# Side-chain replacements in a minibinder against endoribonuclease YbeY

The starting design was an 87-residue helical minibinder directed at endoribonuclease YbeY from Robiginitomaculaceae. Every structure and outcome here came from computer prediction, not from experiment.

Target sequence: MSLPFDIDIALQSDTWSNHEAVIYKSVSAILEVLESPRLGELSIALSDDAQIRCLNREYRGKDKPTNVLSFPVPPPAPLLGDIVLAYETVESEAKEKNISFDNHLSHLIIHGFLHLQGYDHINEEDASIMEALEIQALTLLNIDNPYLY

Starting binder: MTLLEEVKEELKEWWRANRGSFDRYAYYYFLEYAEELLEEVEEGDDGVDEDEREEAIEYLEELIEGLADFLARNRDNLAYDADDDDQ

The binder's helices lay against the target's proline-rich stretch from Pro72 to Leu79. Binder Arg16 and Arg19 formed salt bridges with an acidic patch made of target Asp8, Glu41 and Asp82. The binder's tail paired backbones with target Ser70 and continued toward target His111, His115 and His121. This design was the first lead.

## Trial 1: K12N + Y80R + D81K

With K12N + Y80R + D81K present, the binder's predicted hold on the target stayed about the same. Binder Arg80 left target Pro72 but formed a salt bridge with Asp120, while binder Lys81 gave up the bonds to target Arg60 and Thr66. Binder Asn12 no longer reached target Leu79. Gains and losses may have cancelled, and the lead was unchanged.

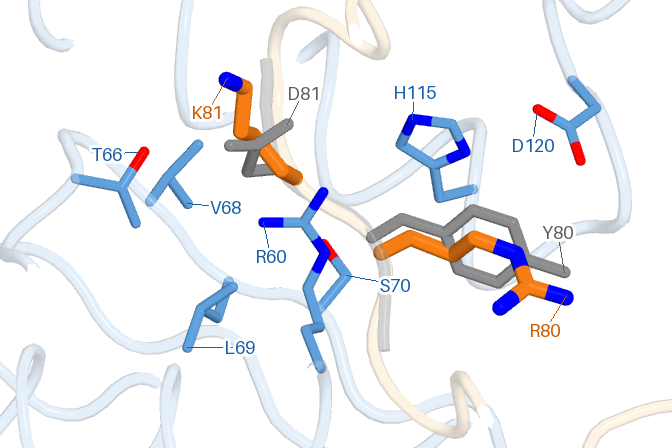
D81K and Y80R near target Arg60, Ser70, His115 and Asp120, with old side chains gray, new ones orange and target residues blue. In every panel, a dashed line is a polar contact in that particular model; the text counts only contacts that most of the models share.

## Trial 2: L11V + R16K + A26Q

Under L11V + R16K + A26Q, the modelled interface became neither stronger nor weaker. Binder Val11 still touched target Pro78, and binder Lys16 kept the salt bridge to target Glu41, as expected when charge is conserved. Binder Gln26 added packing on target Tyr59 without evident benefit. None was kept.

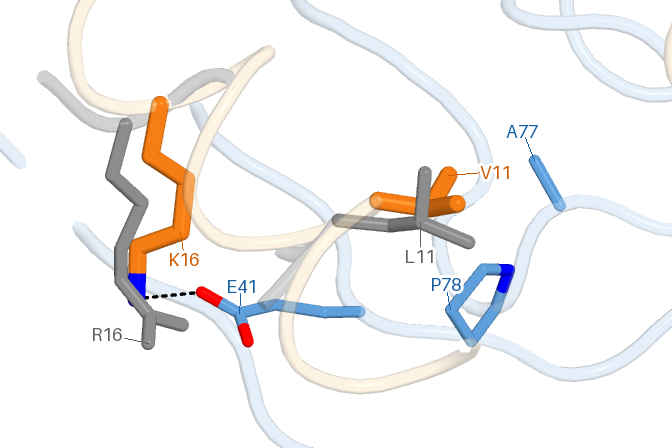
R16K and L11V beside target Glu41, Ala77 and Pro78.

## Trial 3: R19K + F30L + A82Q

Engineered into the current lead, R19K + F30L + A82Q roughly preserved predicted binding. Binder Lys19 held target Asp82 but lost Asp8, and the smaller binder Leu30 only grazed target Val73. In the tail, Gln82 gained a hydrogen bond to target Asn67, perhaps offsetting those losses. The lead stayed.

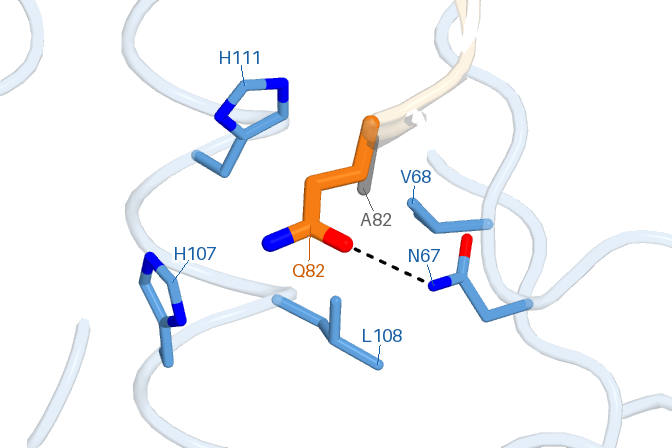
A82Q among target Asn67, Leu108 and His111.

## Trial 4: L11M + Y59R + A79S

L11M + Y59R + A79S was a predicted loss for binding and was dropped. Binder Arg59, in the third helix, lacked the tyrosine's hydrogen bond to the backbone of target Pro76. Binder Ser79 lost packing on target Arg60, and neighboring binder Leu78 lost its backbone bond to target Tyr59. Binder Met11 still met target Pro78, so the other replacements seemed likelier causes.

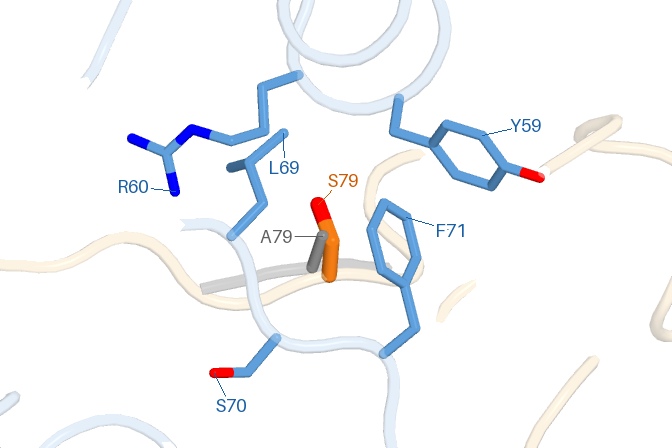
A79S near target Tyr59, Arg60 and Phe71.

## Trial 5: F22P + Y80L

After F22P + Y80L, the predicted affinity was higher, and this design became the current lead. Binder Pro22 gave up packing on target Tyr59, but binder Ser21 gained a backbone hydrogen bond to it, and binder Arg19 reached target Glu41. Proline may have favored a useful loop shape. Binder Leu80 left target Pro72 while keeping the Ser70 backbone pairing and His115 packing.

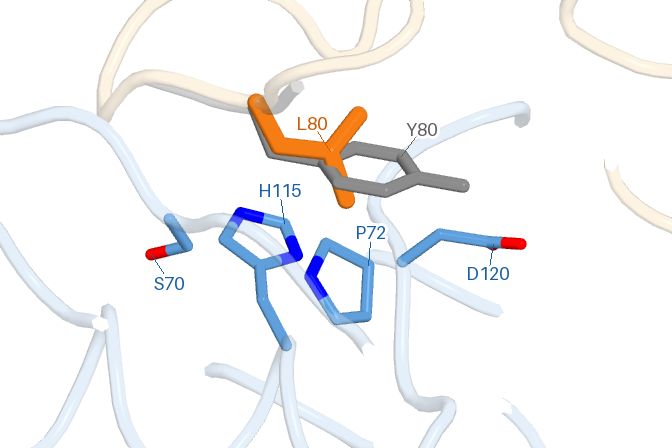
Y80L beside target Ser70, Pro72, His115 and Asp120.

## Trial 6: F30Y + D81S + A82T

With F30Y + D81S + A82T in place, the modelled hold tightened, and all three were carried forward. Binder Tyr30 packed on target Val73, which the phenylalanine had come to touch only lightly. Binder Ser81 gave up the salt bridge to target Arg60 but hydrogen-bonded to Thr66 and the Val68 backbone. Binder Thr82 bonded to target Asn67. Small hydroxyl side chains appeared to suit this polar surface, although no replacement was tested alone.

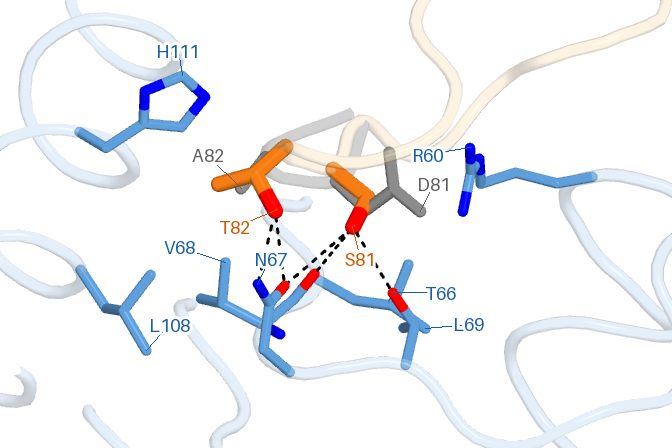
D81S and A82T near target Arg60, Thr66, Asn67, Val68 and His111.

## Trial 7: D23N + R24K

Under D23N + R24K, the predicted interface became weaker, and the pair was discarded. In the loop after the first helix, binder Asn23 kept the backbone bond to target Tyr59, and binder Lys24 still packed on target Glu58. The contacts did not explain the decline.

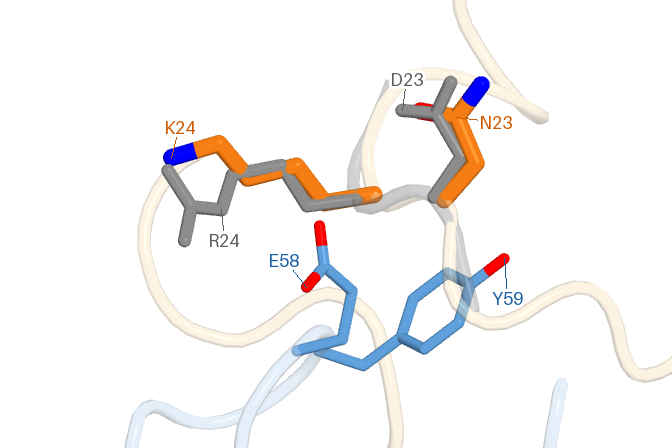
R24K and D23N beside target Glu58 and Tyr59.

## Trial 8: R19K + L80N

Introduced into the current lead, R19K + L80N loosened predicted binding and was not kept. Binder Arg19 had bridged target Asp8, Glu41 and Asp82, whereas lysine bridged only Asp8. Arginine's broad guanidinium group may span this patch better, although R19K had been tolerated with other partners in trial 3. Binder Asn80 kept leucine's contacts but offered target His115 a less hydrophobic surface.

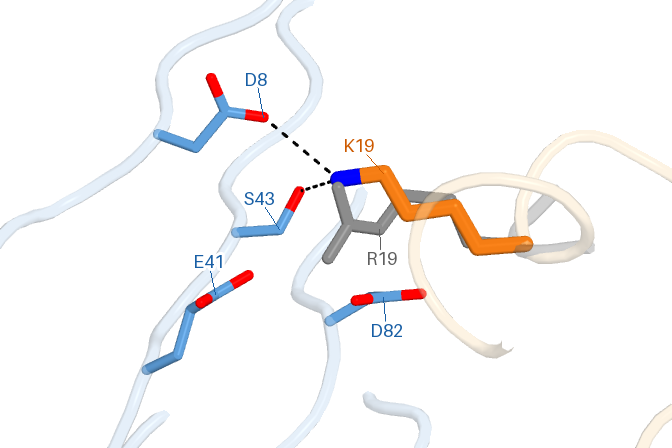
R19K among target Asp8, Glu41, Ser43 and Asp82.

## Trial 9: S21F + Y27L + D85L

S21F + Y27L + D85L was a computed loss for binding and was set aside. The binder shifted, with its Phe21 settling against target Gln12, Ala45 and Asp82. Binder Leu27 lacked the tyrosine's packing on target Tyr59 and Pro72 and its hydrogen bond to the Pro72 backbone. Binder Trp15 lost target Asp82, and binder Leu85 found no lasting partner. The new packing apparently could not repay these losses.

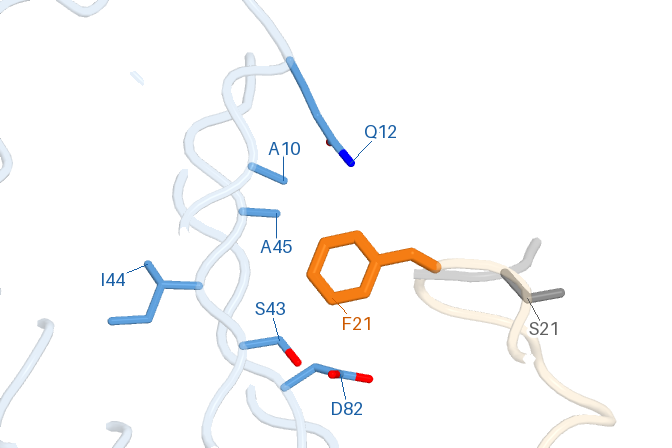
S21F near target Gln12, Ala45 and Asp82, with the old binder laid onto the new pose.

## Trial 10: K12L + S81A

After K12L + S81A, the predicted affinity was far lower, so the lead stayed. Lacking a hydroxyl, binder Ala81 lost the bonds to target Thr66 and Val68 and merely rested on Arg60. Binder Leu12 placed a nonpolar group against target Glu41, while binder Arg19 lost its links to target Glu41 and Ser43. Either disturbance could have contributed.

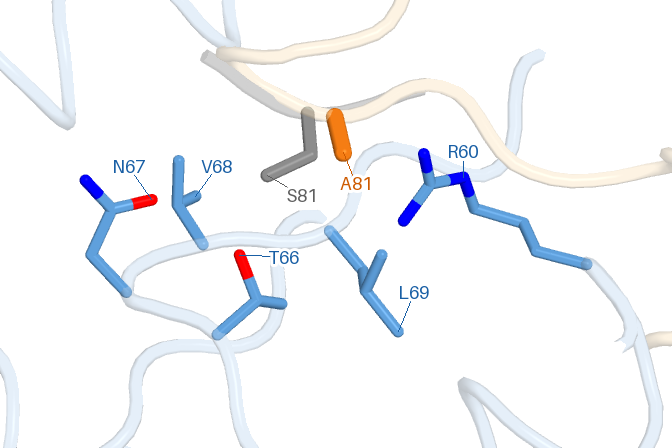
S81A beside target Arg60, Thr66 and Val68.

## Trial 11: L63E + F70S + L80A

With L63E + F70S + L80A present, the predicted hold loosened sharply, and the design was dropped. The binder could not be placed reliably, leaving its new contacts unknown. Previously, binder Leu63 had covered target Pro76 and Ala77, Phe70 had covered target Pro72 and Pro74, and Leu80 had covered target His115. Removing so much hydrophobic surface together plausibly undid the interface.

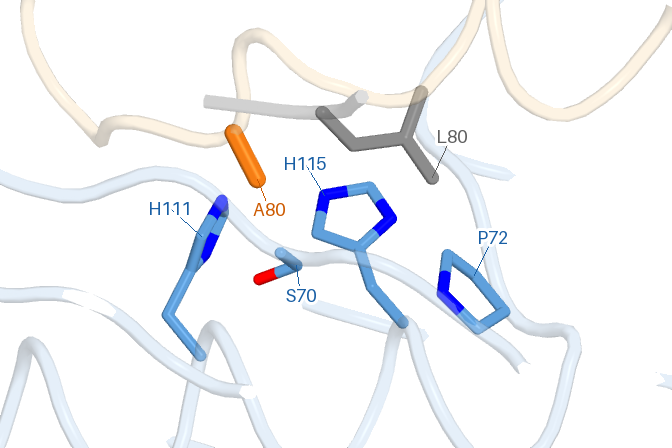
L80A with target Ser70, Pro72, His111 and His115.

## Trial 12: L80R + D85G

Under L80R + D85G, the modelled interface was about as strong as before, and the lead was retained. Binder Arg80 preserved the pairing with target Ser70 and the packing on His115, probably through its long aliphatic stem. Binder Asp85 had only brushed target Ile122, so glycine removed little.

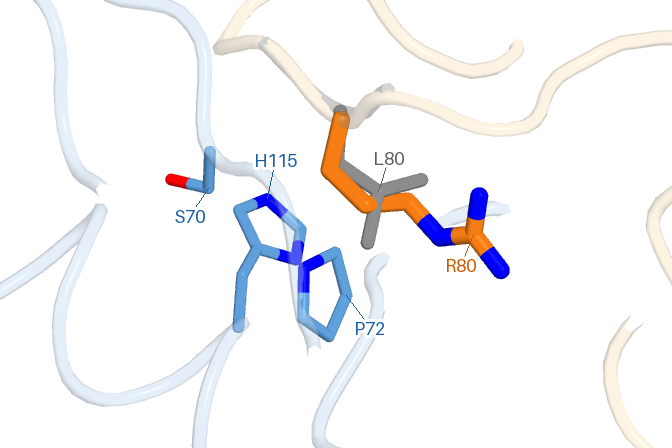
L80R beside target Ser70, Pro72 and His115.

## Trial 13: R19S + P22F + D85G

Built into the current lead, R19S + P22F + D85G weakened predicted binding and was discarded. Binder Ser19 hydrogen-bonded to target Asp82 but could form none of arginine's salt bridges. Binder Phe22 packed widely, including on target Leu55, Tyr59 and Phe71, while binder Ser21 lost its bond to target Tyr59. Since D85G had been tolerated in trial 12, the loop replacements were the likelier causes.

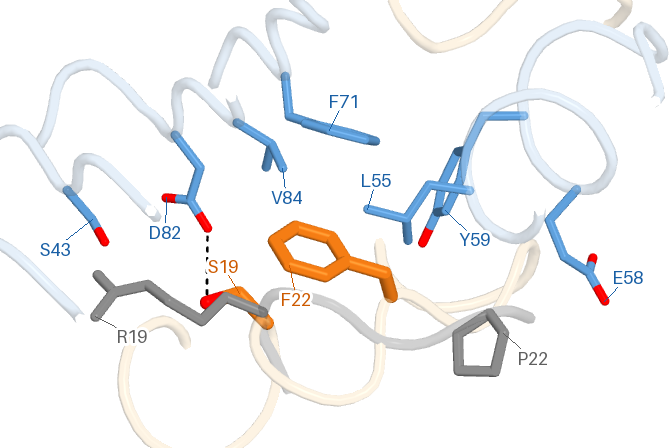
R19S and P22F near target Ser43, Leu55, Tyr59, Phe71 and Asp82.

## Trial 14: R24L + S81H

R24L + S81H was a large predicted loss for binding and was not kept. Binder His81 abandoned serine's hydrogen bonds and lay on target His115, which binder Leu80 no longer touched. The ring may have fitted poorly where serine had sat. Binder Leu24 made a backbone bond to target Glu58 but removed a positive charge beside it, and binder Tyr27 lost target Tyr59.

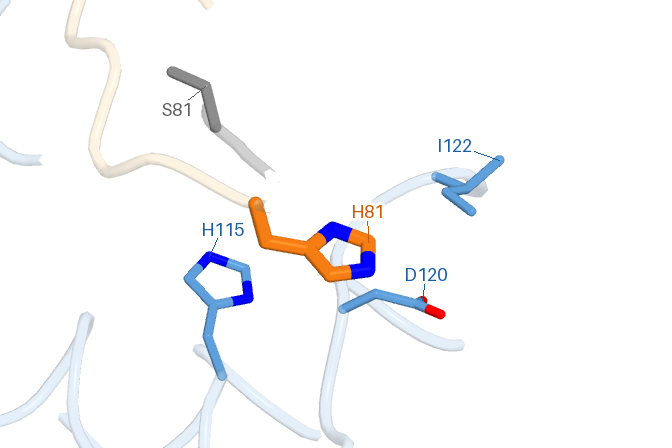
S81H near target His115, Asp120 and Ile122, with the old binder laid onto the new pose.

## Trial 15: E62R + L63F

After E62R + L63F, the predicted affinity was essentially the same, and neither was kept. Binder Arg62 still packed on target Pro76, and binder Phe63 on target Pro76 and Ala77. This edge of the third helix seemed to accept both reversed charge and a larger hydrophobic group.

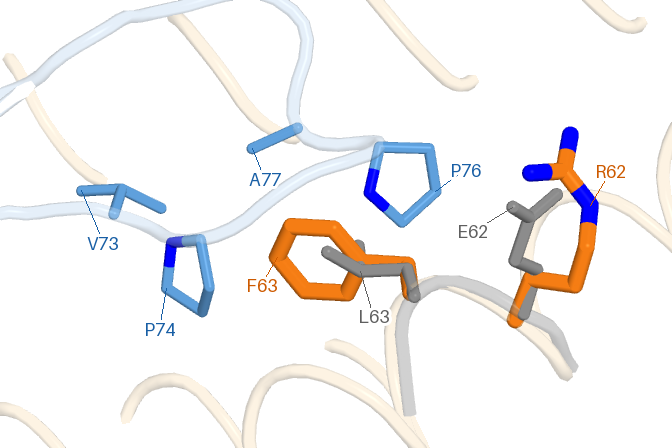
L63F and E62R beside target Pro74, Pro76 and Ala77.

## Trial 16: R16W + R24Q + D84Q

With R16W + R24Q + D84Q in place, the computed hold loosened, and the lead stayed. Binder Trp16 spread over target Glu41, Leu42, Ser43 and Leu79, but binder positions 16 and 19 both lost their salt bridges to Glu41, which binder Lys12 took up. Binder Gln24 scarcely reached target Glu58, and binder Gln84 lost the bridge to target Arg60. Added packing apparently did not make up for the missing charges.

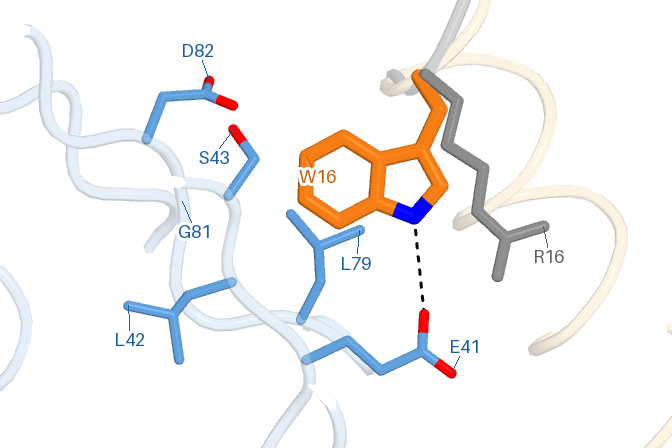
R16W against target Glu41, Leu42, Ser43 and Leu79.

## Trial 17: D23E + D85N + Q87E

Under D23E + D85N + Q87E, the predicted interface became much weaker, and the design was set aside. Binder Glu23 lost the backbone bond to target Tyr59, binder Trp15 lost target Asp82, and binder Lys12 lost target Leu79. In the tail, Asn85 touched target His121 and Glu87 skimmed target Lys62. The longer side chain at binder position 23 may have disturbed the loop and the helix before it.

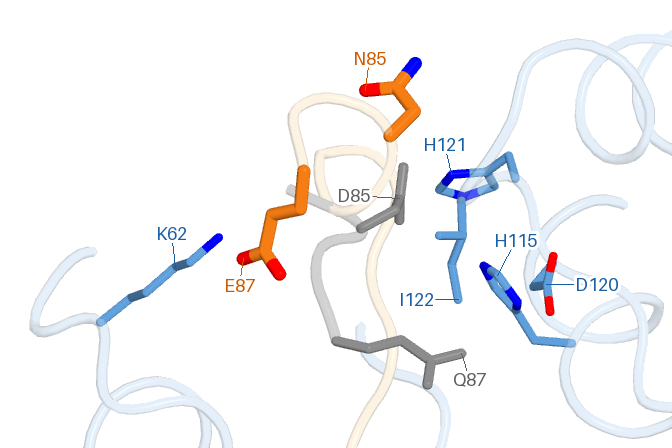
D85N and Q87E near target Lys62, His121 and Ile122.

## Trial 18: K8Q + F70Y + L80K

Engineered into the current lead, K8Q + F70Y + L80K tightened predicted binding, and all three were kept. Binder Lys80 retained target Ser70 and His115, adding packing on Pro72 and a salt bridge to Asp120. Binder Gln8 and Tyr70 preserved their predecessors' proline contacts. Binder Ser81 switched its hydrogen bonding from target Thr66 and Val68 to Arg60. Lysine made the most visible gain, but arginine had reached Asp120 in trial 1 without net benefit, so that bridge alone may not explain the result.

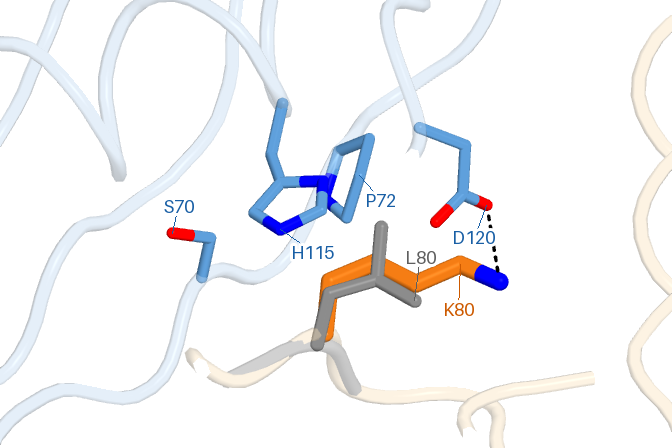
L80K beside target Ser70, Pro72, His115 and Asp120.

## The final design

The best design came from trial 18 and differed from the start by K8Q + F22P + F30Y + F70Y + Y80K + D81S + A82T. It was predicted to bind far better than the starting design, with a confidently modelled interface.

Final binder: MTLLEEVQEELKEWWRANRGSPDRYAYYYYLEYAEELLEEVEEGDDGVDEDEREEAIEYLEELIEGLADYLARNRDNLAKSTDDDDQ

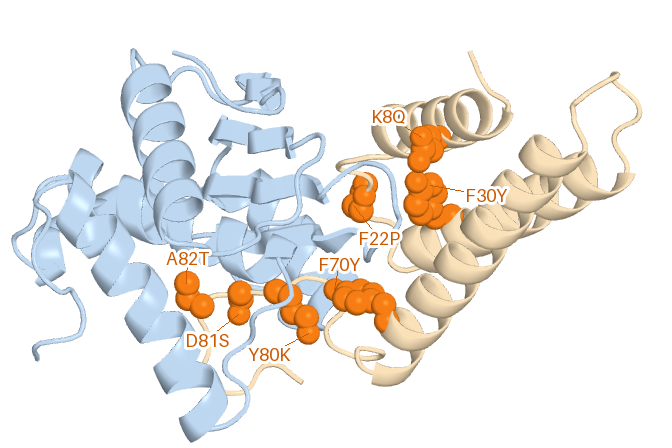
The whole final complex, with the target pale blue, the binder pale orange and side chains that differ from the start as orange spheres.

## What this target wants from a binder

The predictions favored hydrophobic cover for the target's Pro72 to Leu79 stretch, supplied by binder Trp15, Tyr27, Tyr30, Tyr59, Leu63, Leu67 and Tyr70. Binder Tyr27 and Tyr59 also hydrogen-bonded to the target backbone. At the target's acidic patch, they favored a positive charge at binder position 16 and arginine at 19. The best designs had Pro22, Asp23 and Arg24 in the binder loop beside target Glu58 and Tyr59.

In the binder's tail, the predictions favored backbone pairing with target Ser70 and a side chain at position 80 with enough aliphatic length to cover target His115, such as leucine or lysine. Small hydroxyl residues at binder positions 81 and 82 suited the surface around target Arg60 and Asn67.

The changes to avoid, by these predictions, were stripping hydrophobic cover from the target's prolines, trading salt bridges for bulk, altering binder Asp23 or Arg24, and putting alanine or histidine at binder position 81. Because every trial combined replacements, each of these preferences remained an inference.